# Editing a minibinder against a DUF2087 domain-containing protein

The target is a DUF2087 domain-containing protein from Halobacteria.

Target sequence: MKFKLVPEPPASLDRVAEAQRAVPLVPGSEDDCCERLMRRLDFPSRDVARTWLTFLRALELAEQTPEGSFVRRRTDPTPDHLRRAFRERIFGAEDVRSMLSSDPTTVDEAFAAFEGRVPVWEHHKNPNEWRTIWRDRVETMLEWFVLLGVAEKQDGGYVLTE

Starting binder sequence: MKFKNKKDVVKKLDELLKSGDIEKMEKVMKFILEDVEGDLDEFKKYLSLSKSIKLYKYLKDYFIKNNSKFKDFLKR

The predicted pose of the binder on its target:
Amino acid sequence: MKFKLVPEPPASLDRVAEAQRAVPLVPGSEDDCCERLMRRLDFPSRDVARTWLTFLRALELAEQTPEGSFVRRRTDPTPDHLRRAFRERIFGAEDVRSMLSSDPTTVDEAFAAFEGRVPVWEHHKNPNEWRTIWRDRVETMLEWFVLLGVAEKQDGGYVLTE
Amino acid sequence: MKFKNKKDVVKKLDELLKSGDIEKMEKVMKFILEDVEGDLDEFKKYLSLSKSIKLYKYLKDYFIKNNSKFKDFLKR
């Protein structure tokens, strides 16, 4: 299963570890988990907290039970773990990564190359907005690659550091 | 160490307090500290599940020793 929701990247990976620790060690409801996230990370809304909770699942730092409860995984959120999980479990992440090289790639260039990989039902669901939505997602993924040490910003674009 | 809810955590702690198993009590308390992490609202939830004055005092005293954030609140 791949996840589409990616939150705004924080200033450092320490914030990811902080978010993981907000997920309870005993199974808690979505409401309880969102309240913990909002309290501990000072998130501005429940929607932001919910996005982070889903993102922590994608990164294999939290689990959802069949009943819809959430519990913290005791996996250390090392940079290697986060890079692997992000690339494997975030929809489009590996595609966007493949578009990077030693030459700077702008957000517009990355989205142009990625555009054909947007699922057709996304076009139908948001016929006037899907390009904006998915360009924003590509930009967010690129910023996460910078935070994860996969890329760096150079000359108005993104350059692969690997 | 896994528990299904906070009530089961406190119940286990109560059982260990009665049997005097200091080593296992420490493990359960470390689990609670790791879950709570200075979040007073979460600590209050564990504290409210205490069934006896002895267990209540044990939880309170242990948290005061292990997290300075709780000292000022718990003195009130």

All structures and binding outcomes here are computer predictions, not measurements.

## Phe31Met and Asp35Asn

Would Phe31Met with Asp35Asn hurt the binder's grip on the target?

Yes, predicted binding is far weaker. In the starting binder's second helix, Phe31 rests against target Leu25 and Val26. Binder Asp35 hydrogen-bonds to the backbone of target Leu25 and forms a salt bridge with target Arg36. The mutant cannot be placed reliably, and the two edits' effects cannot be separated. The starting design remains the running best.

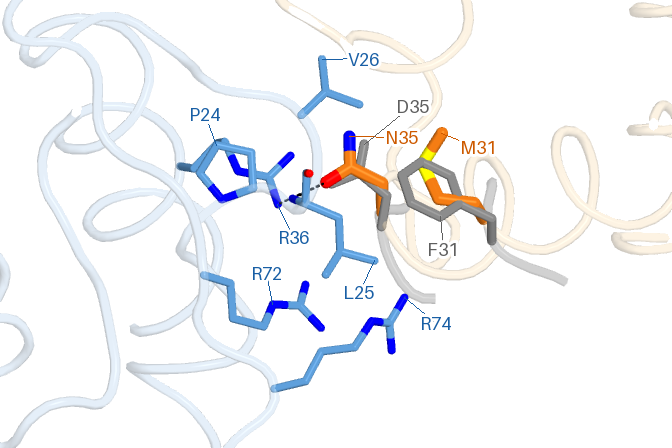
Phe31Met and Asp35Asn near target Leu25, Val26 and Arg36, with old side chains gray, new ones orange and target residues blue. Each close-up shows one of several predicted models, with close polar atoms joined by dashes; the discussion ignores those that don't recur across predictions.

## Asp39Thr

Would Asp39Thr make the binder better?

Probably not; it looks worse in the prediction. From a binder loop, Asp39 forms salt bridges with target Arg39 and Arg40. Neutral threonine only grazes them, and binder Glu42 also loses its bridge to target Arg39. These arginines seem to need an acidic partner, and the edit is dropped.

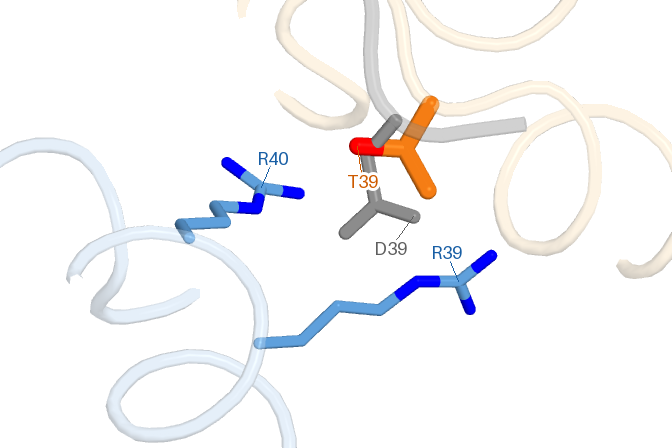
Asp39Thr beside target Arg39 and Arg40.

## Phe3Ile and Asp35Asn

Does Phe3Ile with Asp35Asn give a better, worse or equivalent binder?

A far worse one is predicted, so neither edit stays. Binder Phe3, in a loop, only brushes target Val26 and Pro27. Both mutants containing Asp35Asn lack a dependable bound arrangement, which casts suspicion on the lost negative charge without isolating it.

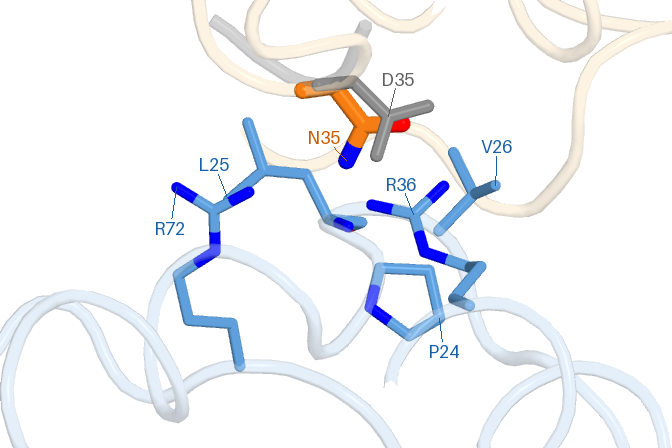
Asp35Asn near target Leu25 and Arg36, with the mutant laid onto the earlier design's pose.

## Glu42Asp

Does Glu42Asp favor or disfavor binding?

It favors predicted binding. In the binder's third helix, Glu42 forms salt bridges with target Arg36 and Arg39. Aspartate keeps both and adds target Arg40. The shorter acid apparently fits this arginine cluster well enough to offset its closeness to the like-charged target Asp32 and the loss of binder Glu34's bridge to target Arg72. This mutant becomes the running best.

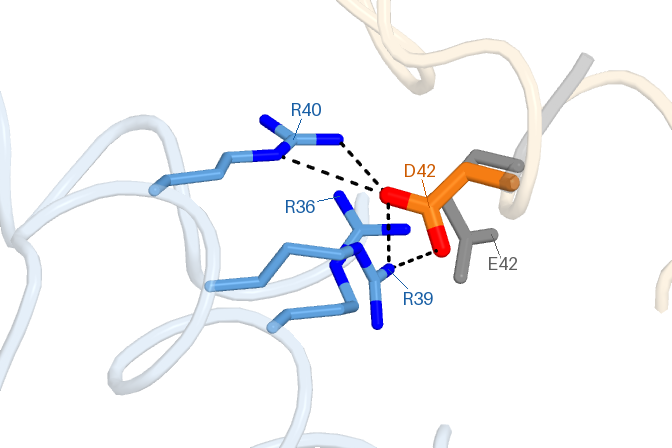
Glu42Asp among target Arg36, Arg39 and Arg40.

## Glu37Asp and Asp41Glu

Would Glu37Asp with Asp41Glu loosen the binder's hold?

No, it is expected to improve it. Binder loop residue 37 keeps its packing and salt bridge with target Arg21. Binder residue 41, in the third helix, still lies against target Arg39 but loses that salt bridge. The contacts do not explain the gain, and neither edit can take sole credit. Both join Glu42Asp in the running best.

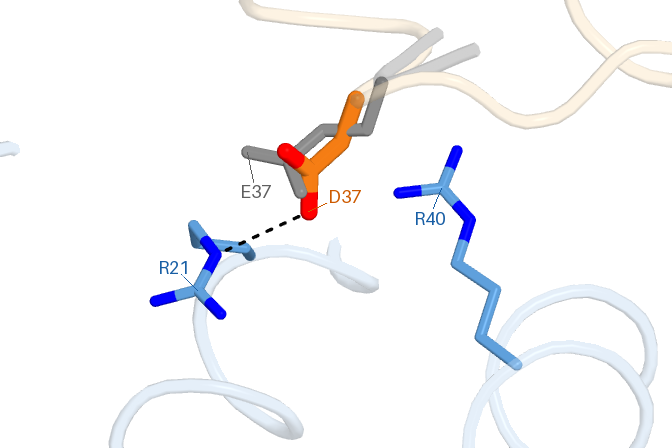
Glu37Asp with target Arg21 and Arg40.

## Glu34Lys and Lys45Arg

Would Glu34Lys with Lys45Arg improve the binder?

Probably not; modelled binding is worse. In the binder's second helix, Lys34 preserves the packing against target Leu25 but gives up glutamate's salt bridge to target Arg74. In the third helix, Arg45 keeps lysine's bridge to target Asp32 and adds one to target Glu35. Reversing a charge near target arginines may cost more than that addition returns. Neither edit is kept.

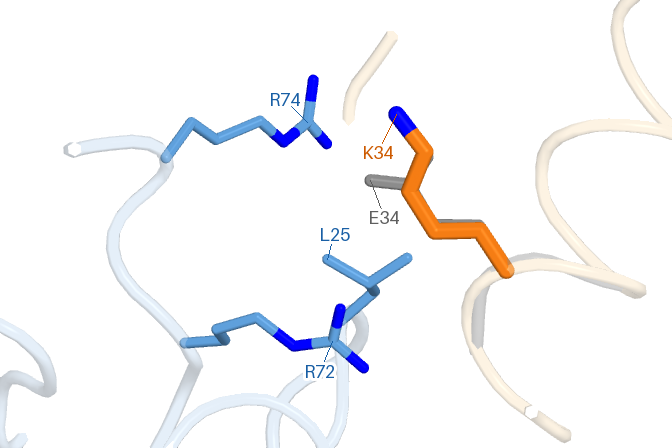
Glu34Lys near target Leu25, Arg72 and Arg74.

## Lys6Val and Asp42Glu

Is the binder better, worse or equivalent with Lys6Val and Asp42Glu?

Worse, by prediction, and the pair is discarded. Valine in the binder's first helix removes a positive charge near target Arg36 but scarcely reaches target Val26. Restoring binder Glu42 forfeits the bridge to target Arg40. This fits the earlier preference for aspartate, although Lys6Val may contribute.

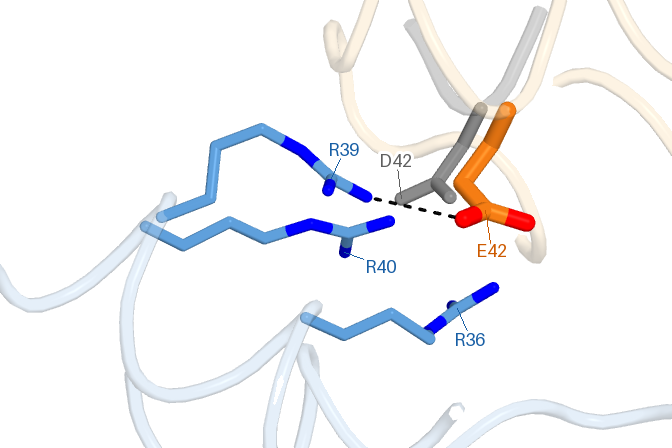
Asp42Glu among target Arg36, Arg39 and Arg40.

## Asp61Glu

Does Asp61Glu help or hinder binding?

It does neither in the model. Binder residue 61, in the fourth helix, makes no lasting target contact as either acid, so the extra length probably has nothing to act on. The running best stands.

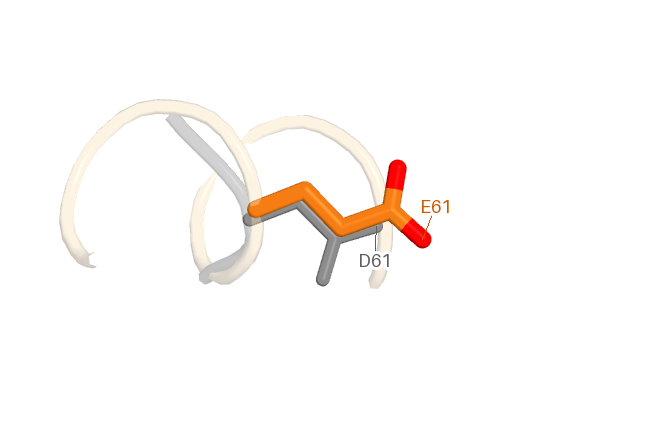
Asp61Glu, with no target residue close enough to draw.

## Phe31Leu and Asp72Glu

Would Phe31Leu with Asp72Glu weaken the binder's grip?

No, predicted binding holds about steady. Leucine takes over phenylalanine's hydrophobic packing against target Leu25 and Val26, while binder residue 72, in the fifth helix, has no persistent target contact before or after. Neither edit is carried forward.

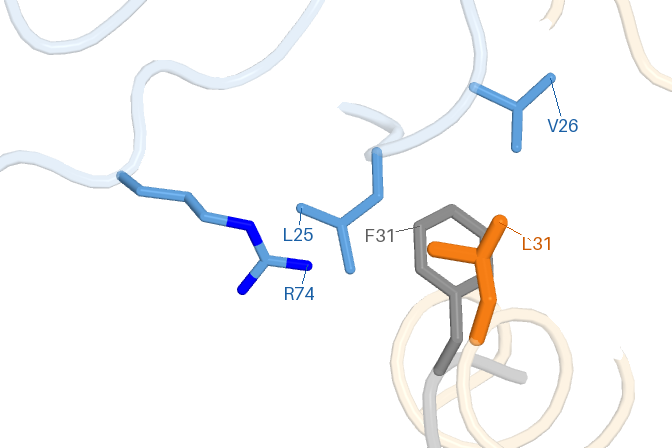
Phe31Leu beside target Leu25, Val26 and Arg74.

## Phe31Leu

Would Phe31Leu alone make a better binder?

Probably not; computed binding looks essentially unchanged. As in the paired mutant, Leu31 covers the same patch and binder Val9 gains contact with target Val26. Meanwhile, binder Asp37 lets go of target Arg21, and binder Glu34 loses its backbone hydrogen bond with target Arg72. These shifts may cancel or simply matter little. The running best keeps Phe31.

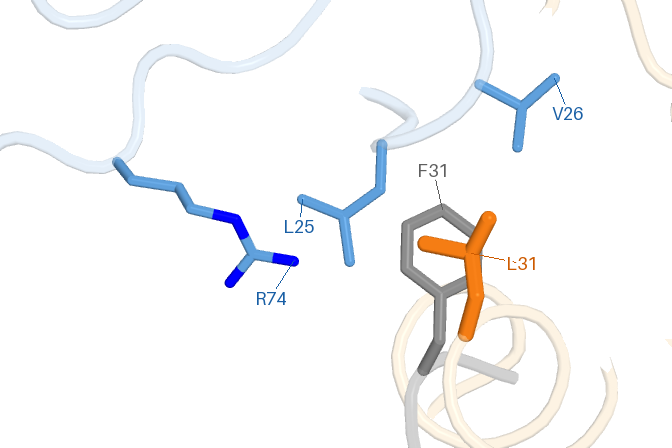
Phe31Leu with target Leu25, Val26 and Arg74.

## Asp39Leu

Does Asp39Leu leave the binder better, worse or equivalent?

Worse, according to the prediction. Leucine in this binder loop leans against target Arg40 but cannot replace the salt bridge to target Arg39. Since polar threonine and hydrophobic leucine both fall short, negative charge is probably what counts here. The binder keeps Asp39.

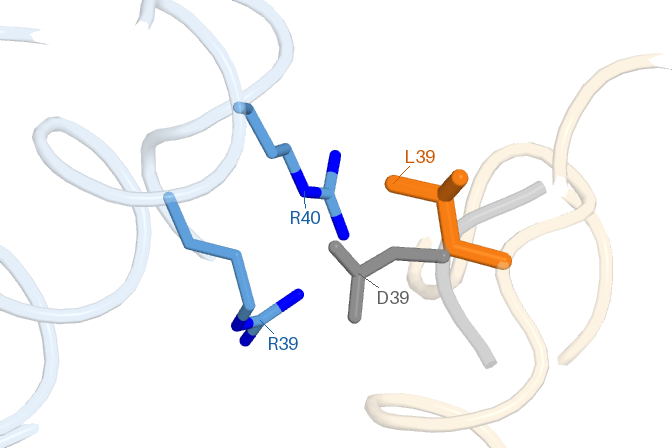
Asp39Leu beside target Arg39 and Arg40.

## Leu59Val

Is Leu59Val favorable or unfavorable for binding?

Neither; predicted binding is about the same. This position in the binder's fourth helix has no consistent target contact with either side chain. Elsewhere, binder Glu34's backbone hydrogen bond with target Arg72 and binder Asp37's packing against target Arg21 disappear without evident cost. The edit is not retained.

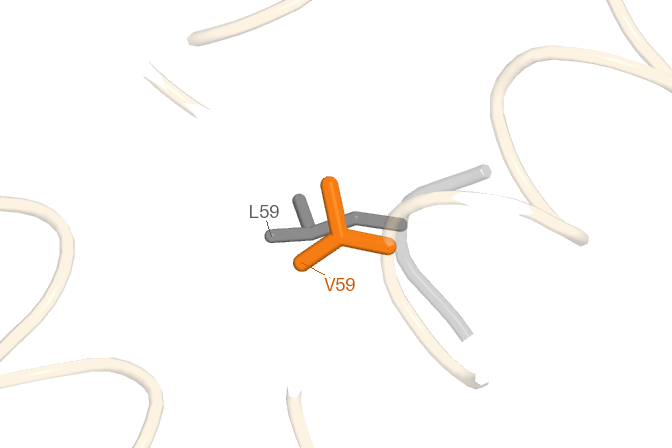
Leu59Val, with no target residue near enough to show.

## Phe3Ile and Asp35Met

Would Phe3Ile with Asp35Met hurt the binder's hold?

Yes, modelled binding weakens sharply, and no trustworthy placement emerges. Methionine's side chain can reproduce neither binder Asp35's salt bridge to target Arg36 nor its strong hydrogen-bonding ability toward the target Leu25 backbone. That seems a likelier cause than changing the binder's peripheral Phe3, though neither edit is tested alone. Both are dropped.

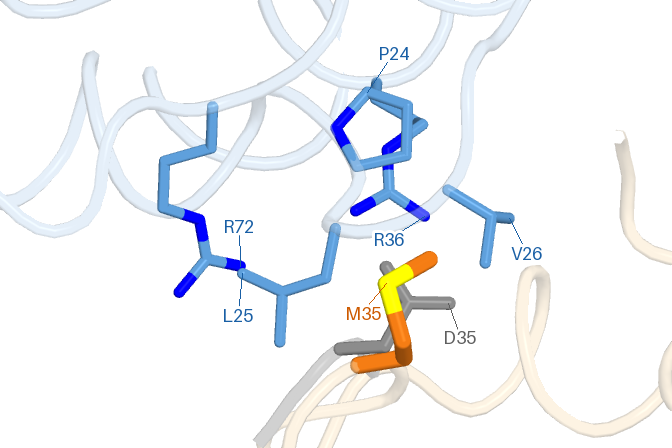
Asp35Met near target Pro24, Leu25, Val26 and Arg36.

## Glu34Asp and Asp42Gln

Would Glu34Asp with Asp42Gln make the binder better?

Probably not; the prediction is far worse. Binder Asp34 switches its salt bridge from target Arg74 to Arg72. Binder Gln42 hydrogen-bonds to target Asp32 and Arg36 but loses aspartate's bridges to the arginine cluster. Neutral hydrogen bonds may be a poor substitute, though Glu34Asp could share the blame. The running best is unchanged.

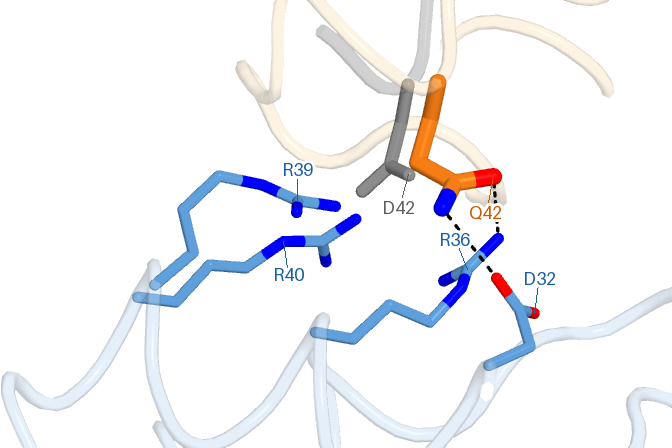
Asp42Gln among target Asp32, Arg36, Arg39 and Arg40.

## Asp42Met

Is the Asp42Met mutant a better, worse or equivalent binder?

It is predicted to be far worse. Methionine still touches target Arg36, but the bridges to target Arg36, Arg39 and Arg40 vanish, as does binder Lys45's bridge to target Asp32. This lone edit suggests that packing cannot replace charge here, and Asp42 stays.

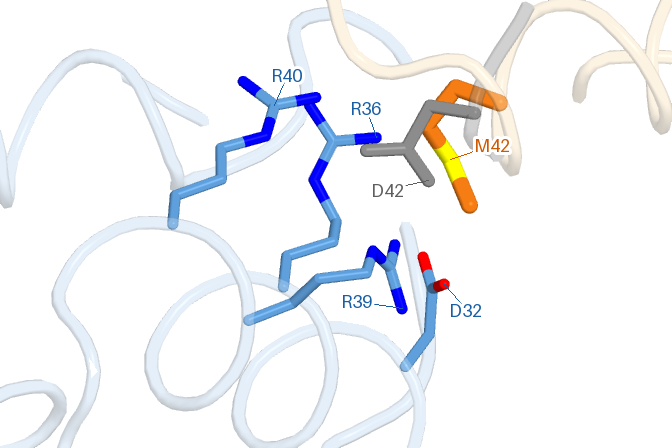
Asp42Met among target Asp32, Arg36, Arg39 and Arg40.

## Phe3Arg and Lys6Val

Does Phe3Arg with Lys6Val favor or disfavor binding?

It disfavors computed binding. Binder Arg3 only skims target Pro27, and binder Val6 trades a like-charge encounter with target Arg36 for a faint touch on target Val26. These contacts leave the decline unexplained. Both mutants carrying Lys6Val fare worse, but each has another edit. The pair is set aside.

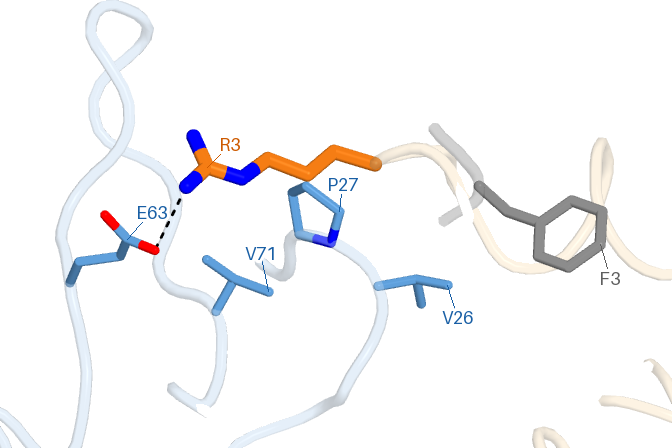
Phe3Arg near target Val26, Pro27, Glu63 and Val71.

## Phe73Tyr and Lys75Glu

Would Phe73Tyr with Lys75Glu hurt the binder's grip?

No, binding is expected to stay about level. Binder positions 73, in the fifth helix, and 75, in the following loop, make no sustained target contact, which probably explains why even a charge reversal is tolerated. Neither edit is adopted.

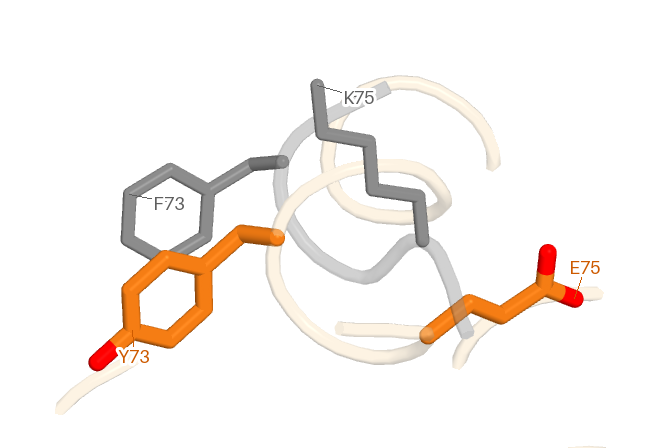
Phe73Tyr and Lys75Glu, with no target residue close enough to draw.

## Glu37Asp, Asp41Glu and Glu42Asp together

The best design overall carries Glu37Asp, Asp41Glu and Glu42Asp. It is predicted to bind better than the start, with a confidently modelled interface.

Final binder sequence: MKFKNKKDVVKKLDELLKSGDIEKMEKVMKFILEDVDGDLEDFKKYLSLSKSIKLYKYLKDYFIKNNSKFKDFLKR

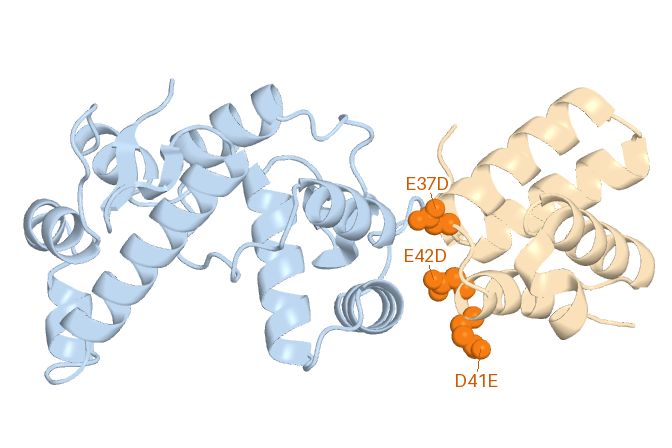
The final complex, with the target pale blue, the binder pale orange and the side chains changed by Glu37Asp, Asp41Glu and Glu42Asp as orange spheres.

## What this target wants from a binder

The predictions favor well-placed acids facing the target's arginines. Binder position 42 is the clearest case: aspartate reaches target Arg36, Arg39 and Arg40, glutamate does less well, and methionine does far worse. Binder position 39 prefers aspartate to either neutral replacement. Binder Asp35 also appears central, linking the target's Leu25 backbone and Arg36, although that evidence comes entirely from paired edits.

Around these, the predictions favor binder Asp37 and Glu41 as a pair, facing target Arg21 and Arg39, and accept either phenylalanine or leucine at binder position 31 against target Leu25 and Val26. More tentatively, they support keeping binder Glu34 and Lys6. The edits tried at binder positions 59, 61, 72, 73 and 75 offer no gain. Above all, the predictions argue against removing the negative charge at binder positions 35, 39 and 42.